# A three-helix minibinder against a DUF2147 domain-containing protein

The starting design is an 87-residue minibinder whose three helices sit against two loops, and the adjoining strands, of a DUF2147 domain-containing protein from Pseudomonadota. Every structure and binding effect described here is a computed prediction, not a measurement.

Target sequence: MIKFKLPALFLSIAMLAACGQSGSEYVGKWVSTKNEKNTMVIDRNGDGFMVRISETSFLTGKPRNRNFPATLEDGLLHFSVGMGEVTLAVDEATGHLTGGNADYKKQDE

Starting design: SEEEEVAEILSLADELENPFDSLLVIIHKAPPSLADNIGKAFRMMNSWMIETKSYLKTKKGGKELIKKLKEAIDSVSYINFEIAKAN

The two are predicted to dock like this:
């Protein structure tokens, strides 16, 4: 987990603040690097975000779509899956959306 | 009818996959006393997958599959509930 450091992030926040919105790096369409049929679409939703997940059902082989309201907290995106919580981050080195075993590359459009 | 049976199987598969997804998120919090139950659920996952996909192709054995999927849902849901209770 990448730790948030206030002094170094002061310059980074200033650059992001020029865009006027926190969490803009999450917004978009993301495609799994492990299975190109698996996608996440993240959009703003009120004061938070909506994570729309499309994946292949492991039981049926058919598409399965779910939507999760998400919140940004300390630069990390959080949403609940049943009794658990998923935490997502954008890796600064690769630009990939990561969390747990998830690894997604942003689709250009 | 066959159409109704297919619809029920698809609904049960989705109902099983939801608690299984939750288990994957919270498994790191599981107490050691649940290790055998969790191990069995993961070993059975391949069987559930094979039988469901086979049924969707052949339309044979649906009543037995419905029973198995309902039992699987109960088993995985129980594991999730016990993990939550322990934390």
């Amino acid at each position: 987990m990448i730790k948030f450091k206030l002094p170094a992030l002061f310059l980074s926040i200033a650059m992001l603040a020029a865009c006027g919105q926190s969490g803009s790096e999450y917004v978009g369409k993301w495609v799994s690097t492990k299975n190109e049929k698996n996608t996440m679409v993240i959009d703003r939703n009120g004061d938070g975000f909506m994570v729309r997940i499309s994946e292949t059902s492991f039981l049926t082989g058919k598409p399965r779509n779910r939507n999760f309201p998400a919140t940004l907290e300390d630069g990390l995106l959080h949403f609940s899956v049943g009794m658990g919580e998923v935490t997502l981050a954008v890796d600064e080195a690769t630009g990939h959306l990561t969390g747990g075993n998830a690894d997604y590359k942003k689709q250009d459009e | 009818s066959e159409e109704e049976e297919v619809a029920e199987i698809l609904s049960l598969a989705d109902e099983l996959e939801n608690p299984f997804d939750s288990l994957l998120v919270i498994i790191h919090k599981a107490p050691p006393s649940l290790a055998d139950n969790i191990g069995k659920a993961f070993r059975m996952m391949n069987s559930w997958m094979i039988e469901t996909k086979s049924y969707l192709k052949t339309k044979k054995g649906g009543k037995e599959l419905i029973k198995k999927l309902k039992e699987a849902i109960d088993s995985v849901s129980y594991i999730n509930f016990e993990i939550a209770k322990a934390n």

One target loop presents F58, L59 and T60 to binder helices 1 and 2. Nearby, target R64 and R66 face the binder's D14, E17, N18 and D21 on helix 1. The other target loop, around M83, meets the binder's S22, V25 and I26, along with A84 on helix 3. Each trial is compared with the parent sequence, meaning the best design so far.

## Helix 1 and the helix 3 edge

Trial 1 is E17->Y, and its predicted binding outlook is strongly negative. The binder's glutamate hydrogen-bonds to target S57 and the backbone of F58 while lying against R64. With tyrosine there is no reliable bound structure, perhaps because the ring cannot fit this polar niche.

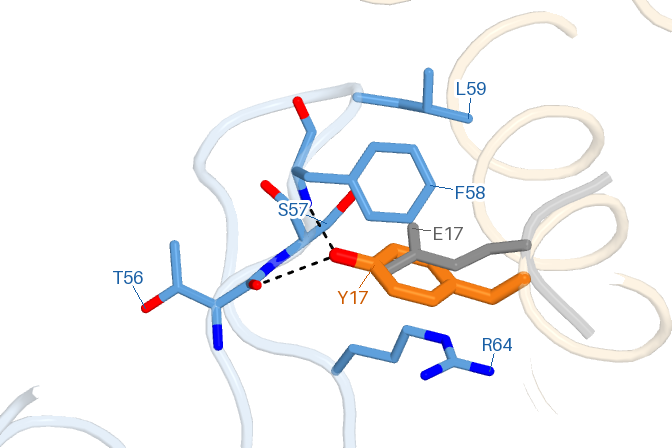
E17->Y beside target S57, F58, L59 and R64, with the old side chain gray, the new one orange and target residues blue. Here and below, any dashes link polar atoms that lie close in one sampled model; some don't hold up in repeat predictions, and the text doesn't count them.

According to the prediction, F81->Y in trial 2 leaves the binder about as good at holding the target. The phenylalanine on helix 3 only grazes target M83, whereas tyrosine rests against it. The closer contact brings no evident benefit, and the change is not kept.

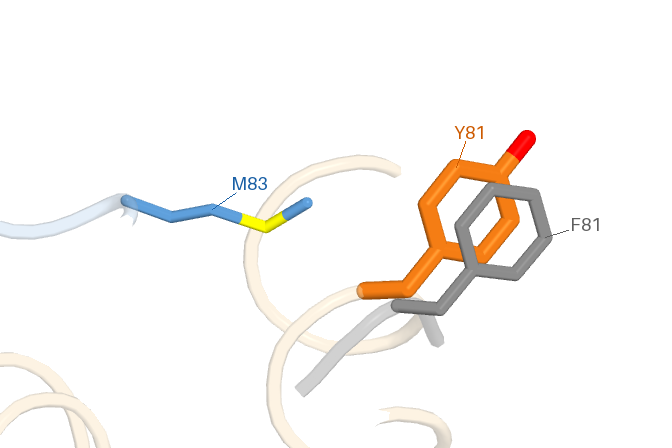
F81->Y beside target M83.

Following E17->R in trial 3, the complex is predicted to be far less stable. The glutamate sits near the like charge of target E55, but reversing its charge leaves the binder with no dependable placement. Arginine cannot accept hydrogen bonds as a carboxylate does, and it may be repelled by target R64.

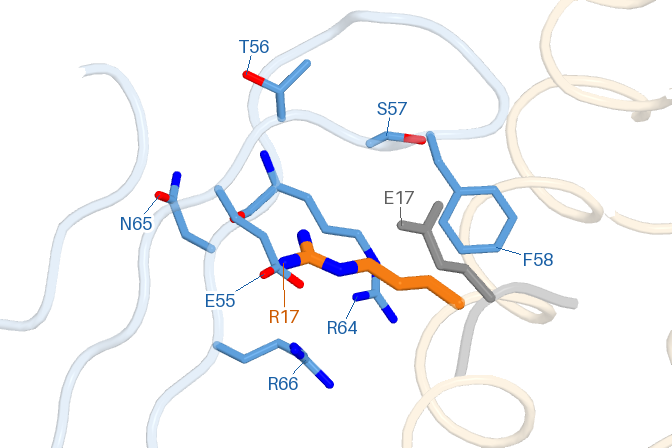
E17->R overlaid on the parent's pose, with target E55, S57, F58, R64 and R66.

For N80->L in trial 4, the computed binding outlook is strongly negative. Leucine settles against target M83, which the asparagine hardly reaches, but binder S22 loses its hydrogen bond to the M83 backbone. The new nonpolar contact may come at the cost of the loop's seating on helix 1.

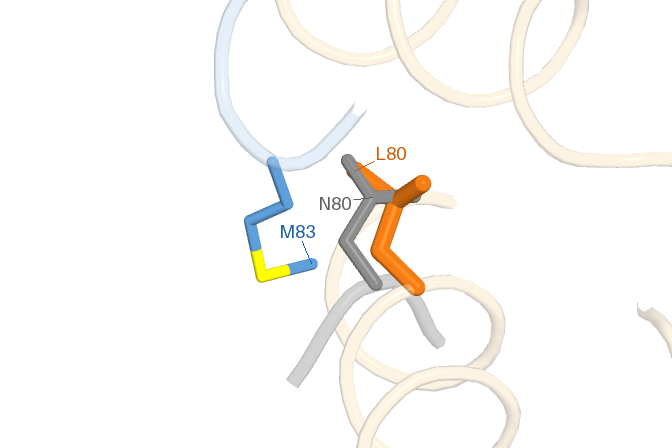
N80->L next to target M83.

Trial 5 combines L16->P, E17->K and S22->E, which are predicted to make the binder far worse at holding the target. In the parent sequence, L16 touches target L59, E17 bonds to target S57, and S22 bonds to the backbone of target V81 and M83. The variant finds no convincing position. Proline could disrupt helix 1, and the other changes could break those hydrogen bonds, but their effects cannot be separated.

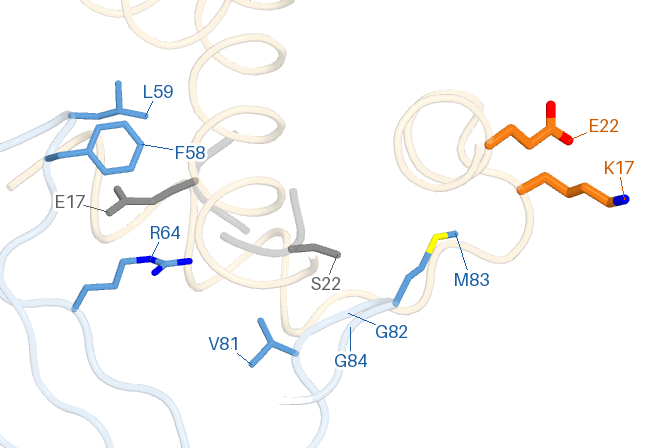
E17->K and S22->E overlaid on the parent's pose, with target F58, L59, R64 and V81 through G84.

Following F81->V in trial 6, the modelled complex is more stable, and this variant becomes the parent sequence. Valine only brushes target M83, just as phenylalanine does, so the contacts do not explain the gain.

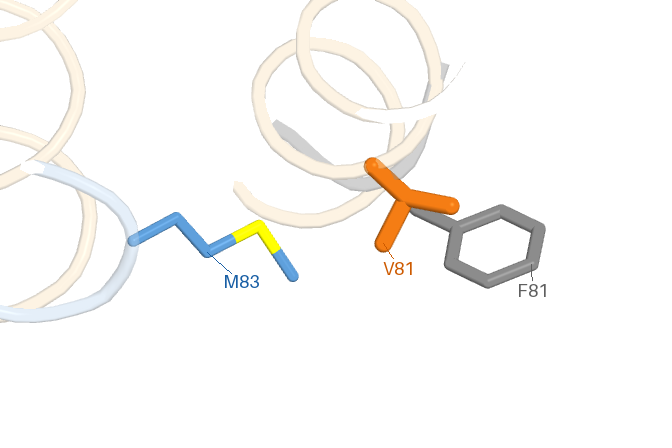
F81->V on the binder, beside target M83.

## Around the target's F58 loop

Trial 7 brings L16->F, E17->Q and D21->G, with a strongly negative outlook for predicted binding. The original residues supply contact with target L59, the hydrogen bond to target S57, and salt bridges to target R64 and R66. No trustworthy complex emerges for the variant. Removing two negative charges opposite the arginines is a plausible cause, though glycine may also loosen the helix and phenylalanine may crowd the loop.

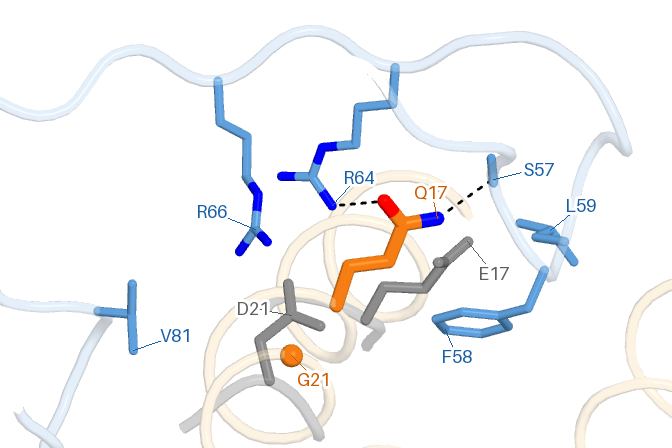
E17->Q and D21->G with target S57, F58, L59, R64 and R66.

In trial 8, the prediction is that M49->S makes the binder better at holding the target, and the change is carried forward. Serine keeps methionine's contacts with target F58 and L59 and adds a hydrogen bond to the F58 backbone. Binder K53 now bonds to that backbone too, and binder M45 reaches L59, although binder E17 no longer lies against F58. The smaller side chain probably lets the loop settle closer to helix 2.

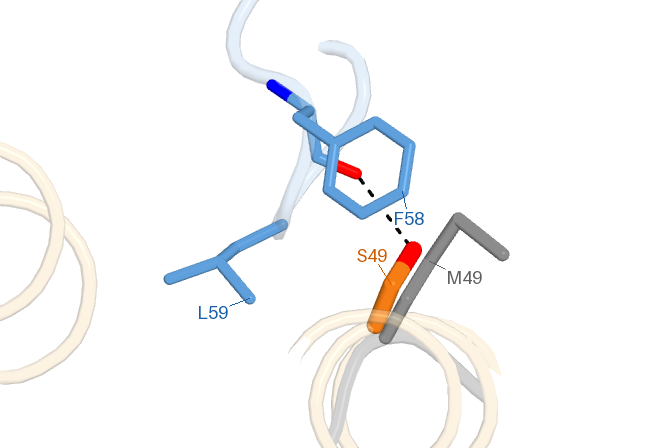
M49->S beside target F58 and L59.

After L56->S in trial 9, the computed complex is much less stable. Leucine leans on target T60, while serine makes no lasting contact. Binder L10 also loses target T60 and K62, and binder T52 loses target L59. A new salt bridge from binder E17 to target R64 does not compensate, suggesting that the leucine supports this whole corner.

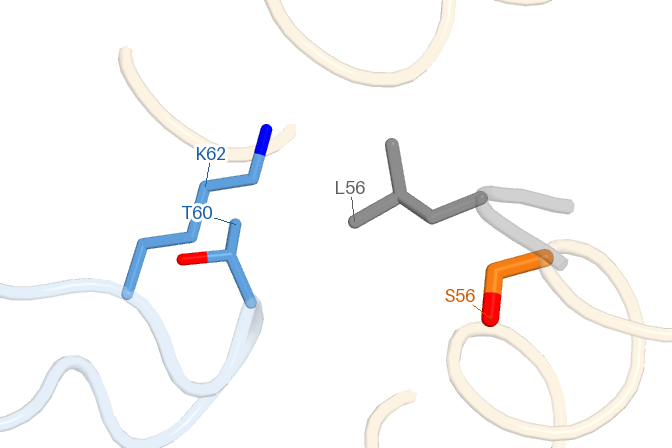
L56->S with target T60 and K62.

Trial 10, E17->W, has a strongly negative predicted binding outlook. In the current parent sequence, the glutamate bonds to target S57 and fits against L59 and R64. Tryptophan leaves the bound arrangement uncertain, as tyrosine does, presumably because it adds bulk and cannot replace the carboxylate.

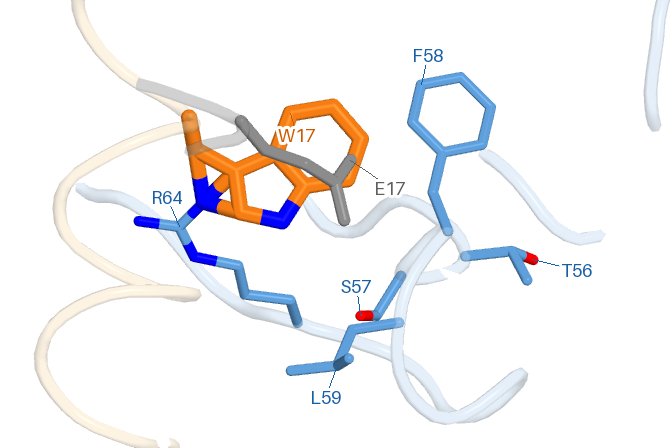
E17->W among target S57, F58, L59 and R64.

According to the prediction, E17->T in trial 11 makes the binder much worse at holding the target. Threonine still touches target R64 but loses the S57 hydrogen bond and the L59 contact, and binder M45 also lets go of L59. Excess bulk therefore cannot be the whole story at this position, as a short polar residue seems to lack the reach and charge.

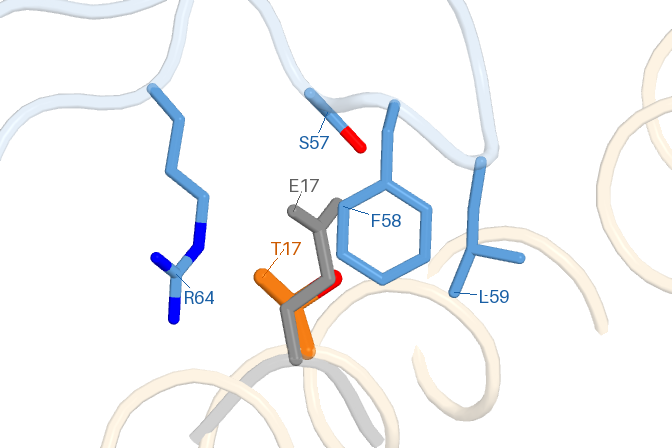
E17->T with target S57, F58, L59 and R64.

## The target's arginines and the flanking contacts

Following D14->F, D21->K and A84->V in trial 12, the complex is expected to be far less stable. Binder F14 trades a salt bridge with target R64 for contacts with S57 and R64 and a backbone hydrogen bond. Binder K21 pairs with target E55, but gives up the bridges to both arginines and sits near the positive R66. Binder V84 makes fuller contact with target M83. The lost charge pairing probably outweighs these gains, although no change is tested alone.

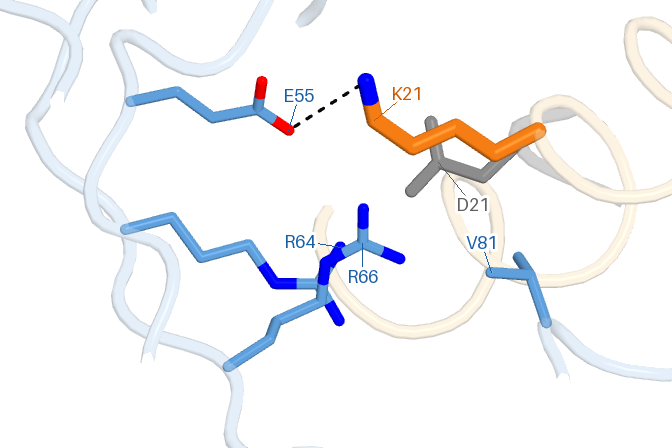
D21->K with target E55, R64, R66 and V81.

For N18->Q, V25->R and K53->V in trial 13, the computed binding outlook is strongly negative. In the parent sequence, N18 hydrogen-bonds to target R64, K53 lies along the target's F58 loop, and V25 nestles against target V81, G84, E85 and V86. The variant cannot be placed with confidence. A long, charged arginine may fit badly in valine's compact site, but either of the other changes could contribute.

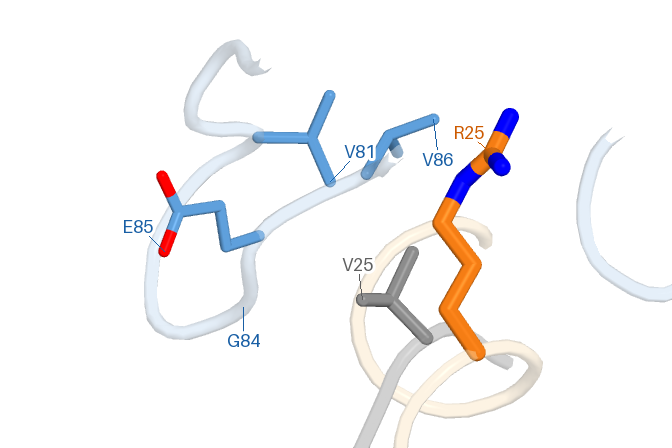
V25->R against target V81, G84, E85 and V86.

In trial 14, L56->A is predicted to weaken the binder's hold greatly. Alanine does not maintain the contact with target T60, and binder T52 and K53 both lose target L59, even as binder E17 gains polar contacts. Since helix-friendly alanine suffers as serine does, leucine's nonpolar bulk is likely what matters.

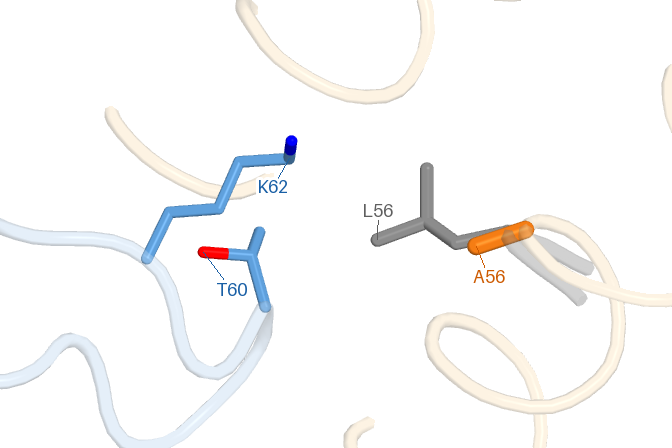
L56->A with target T60 and K62.

Following E17->I in trial 15, the modelled complex is far less stable. The glutamate's contacts with target S57, L59 and R64 give way to a poorly defined arrangement. Isoleucine's side chain offers neither a hydrogen bond nor a negative charge, which fits the other results at this position.

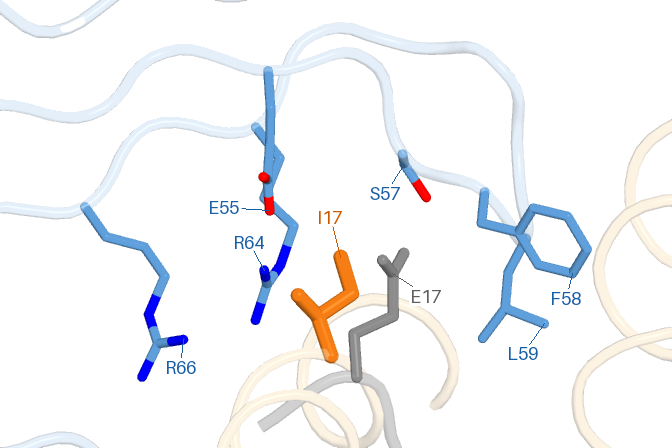
E17->I overlaid on the parent's pose, with target S57, F58, L59 and R64.

Trial 16 is D14->E, and its predicted binding outlook is neutral. Either acid forms the salt bridge with target R64, and in the variant binder E17 forms one as well. The site appears to tolerate extra length when the charge is preserved. The parent sequence keeps D14.

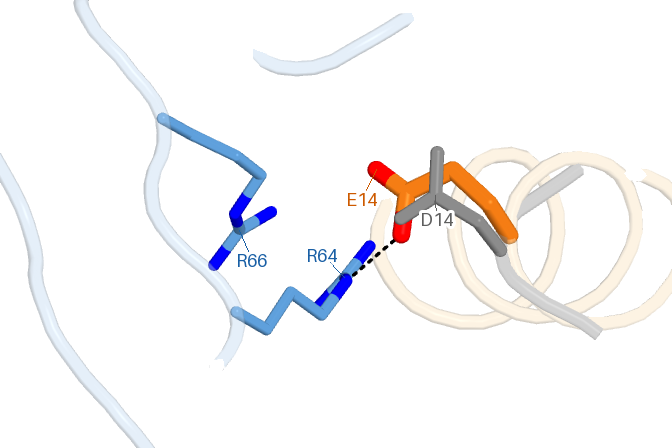
D14->E beside target R64 and R66.

According to the prediction, N46->Y, W48->L and K53->F in trial 17 together make the binder better at holding the target, and all three are kept. Binder F53 gives up lysine's hydrogen bond to the target F58 backbone but extends its contacts from L59 and T60 to G61. Binder position 46 loses a faint contact with F58, and position 48 still only skims L59. Elsewhere on the binder, S49 loses its bond to the F58 backbone, E17 and F20 come against F58, and D14 adds a backbone hydrogen bond with target R64. Broader packing around the loop may explain the gain, but no single change can take the credit.

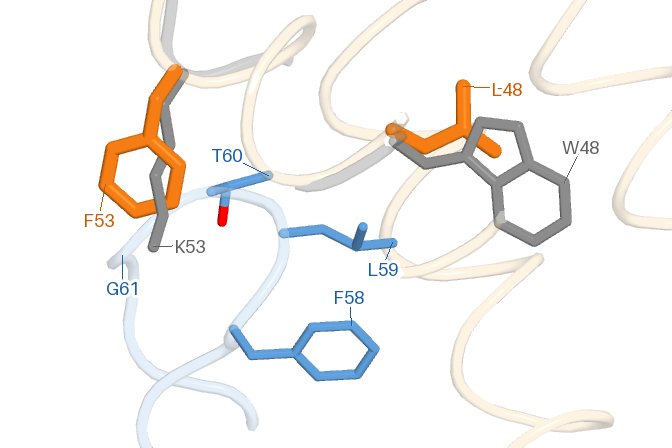
K53->F and W48->L with target F58, L59, T60 and G61.

## The whole interface

The best design comes from trial 17 and carries N46->Y, W48->L, M49->S, K53->F and F81->V. Its interface is confidently modelled, and it is predicted to bind far better than the start.

Final design: SEEEEVAEILSLADELENPFDSLLVIIHKAPPSLADNIGKAFRMMYSLSIETFSYLKTKKGGKELIKKLKEAIDSVSYINVEIAKAN

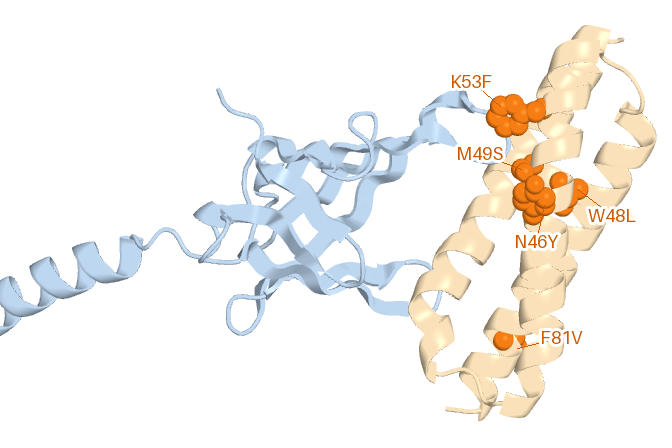
The whole final complex, with the target pale blue, the binder pale orange and side chains that differ from the start as orange spheres.

The predictions favor an acidic face on binder helix 1, opposite target S57, R64 and R66. Glutamate at 17 is the clearest preference, since aromatic, basic, aliphatic and short polar replacements all fare much worse. Position 14 accepts either acid. The case for keeping D21, along with N18, S22 and a compact nonpolar V25, rests on their contacts and on combined changes.

Around target F58, L59 and T60, the predictions favor a mostly nonpolar cradle, with leucine at binder position 56 and the small serine at 49. Phenylalanine suits position 53, at least alongside Y46 and L48. On helix 3, valine is preferred to an aromatic ring at 81, and no change that adds contact with target M83 improves predicted binding. The things to avoid are shrinking binder L56, placing positive charge opposite the target's arginines, and adding packing near target M83 at the expense of binder S22's hydrogen bond to its backbone.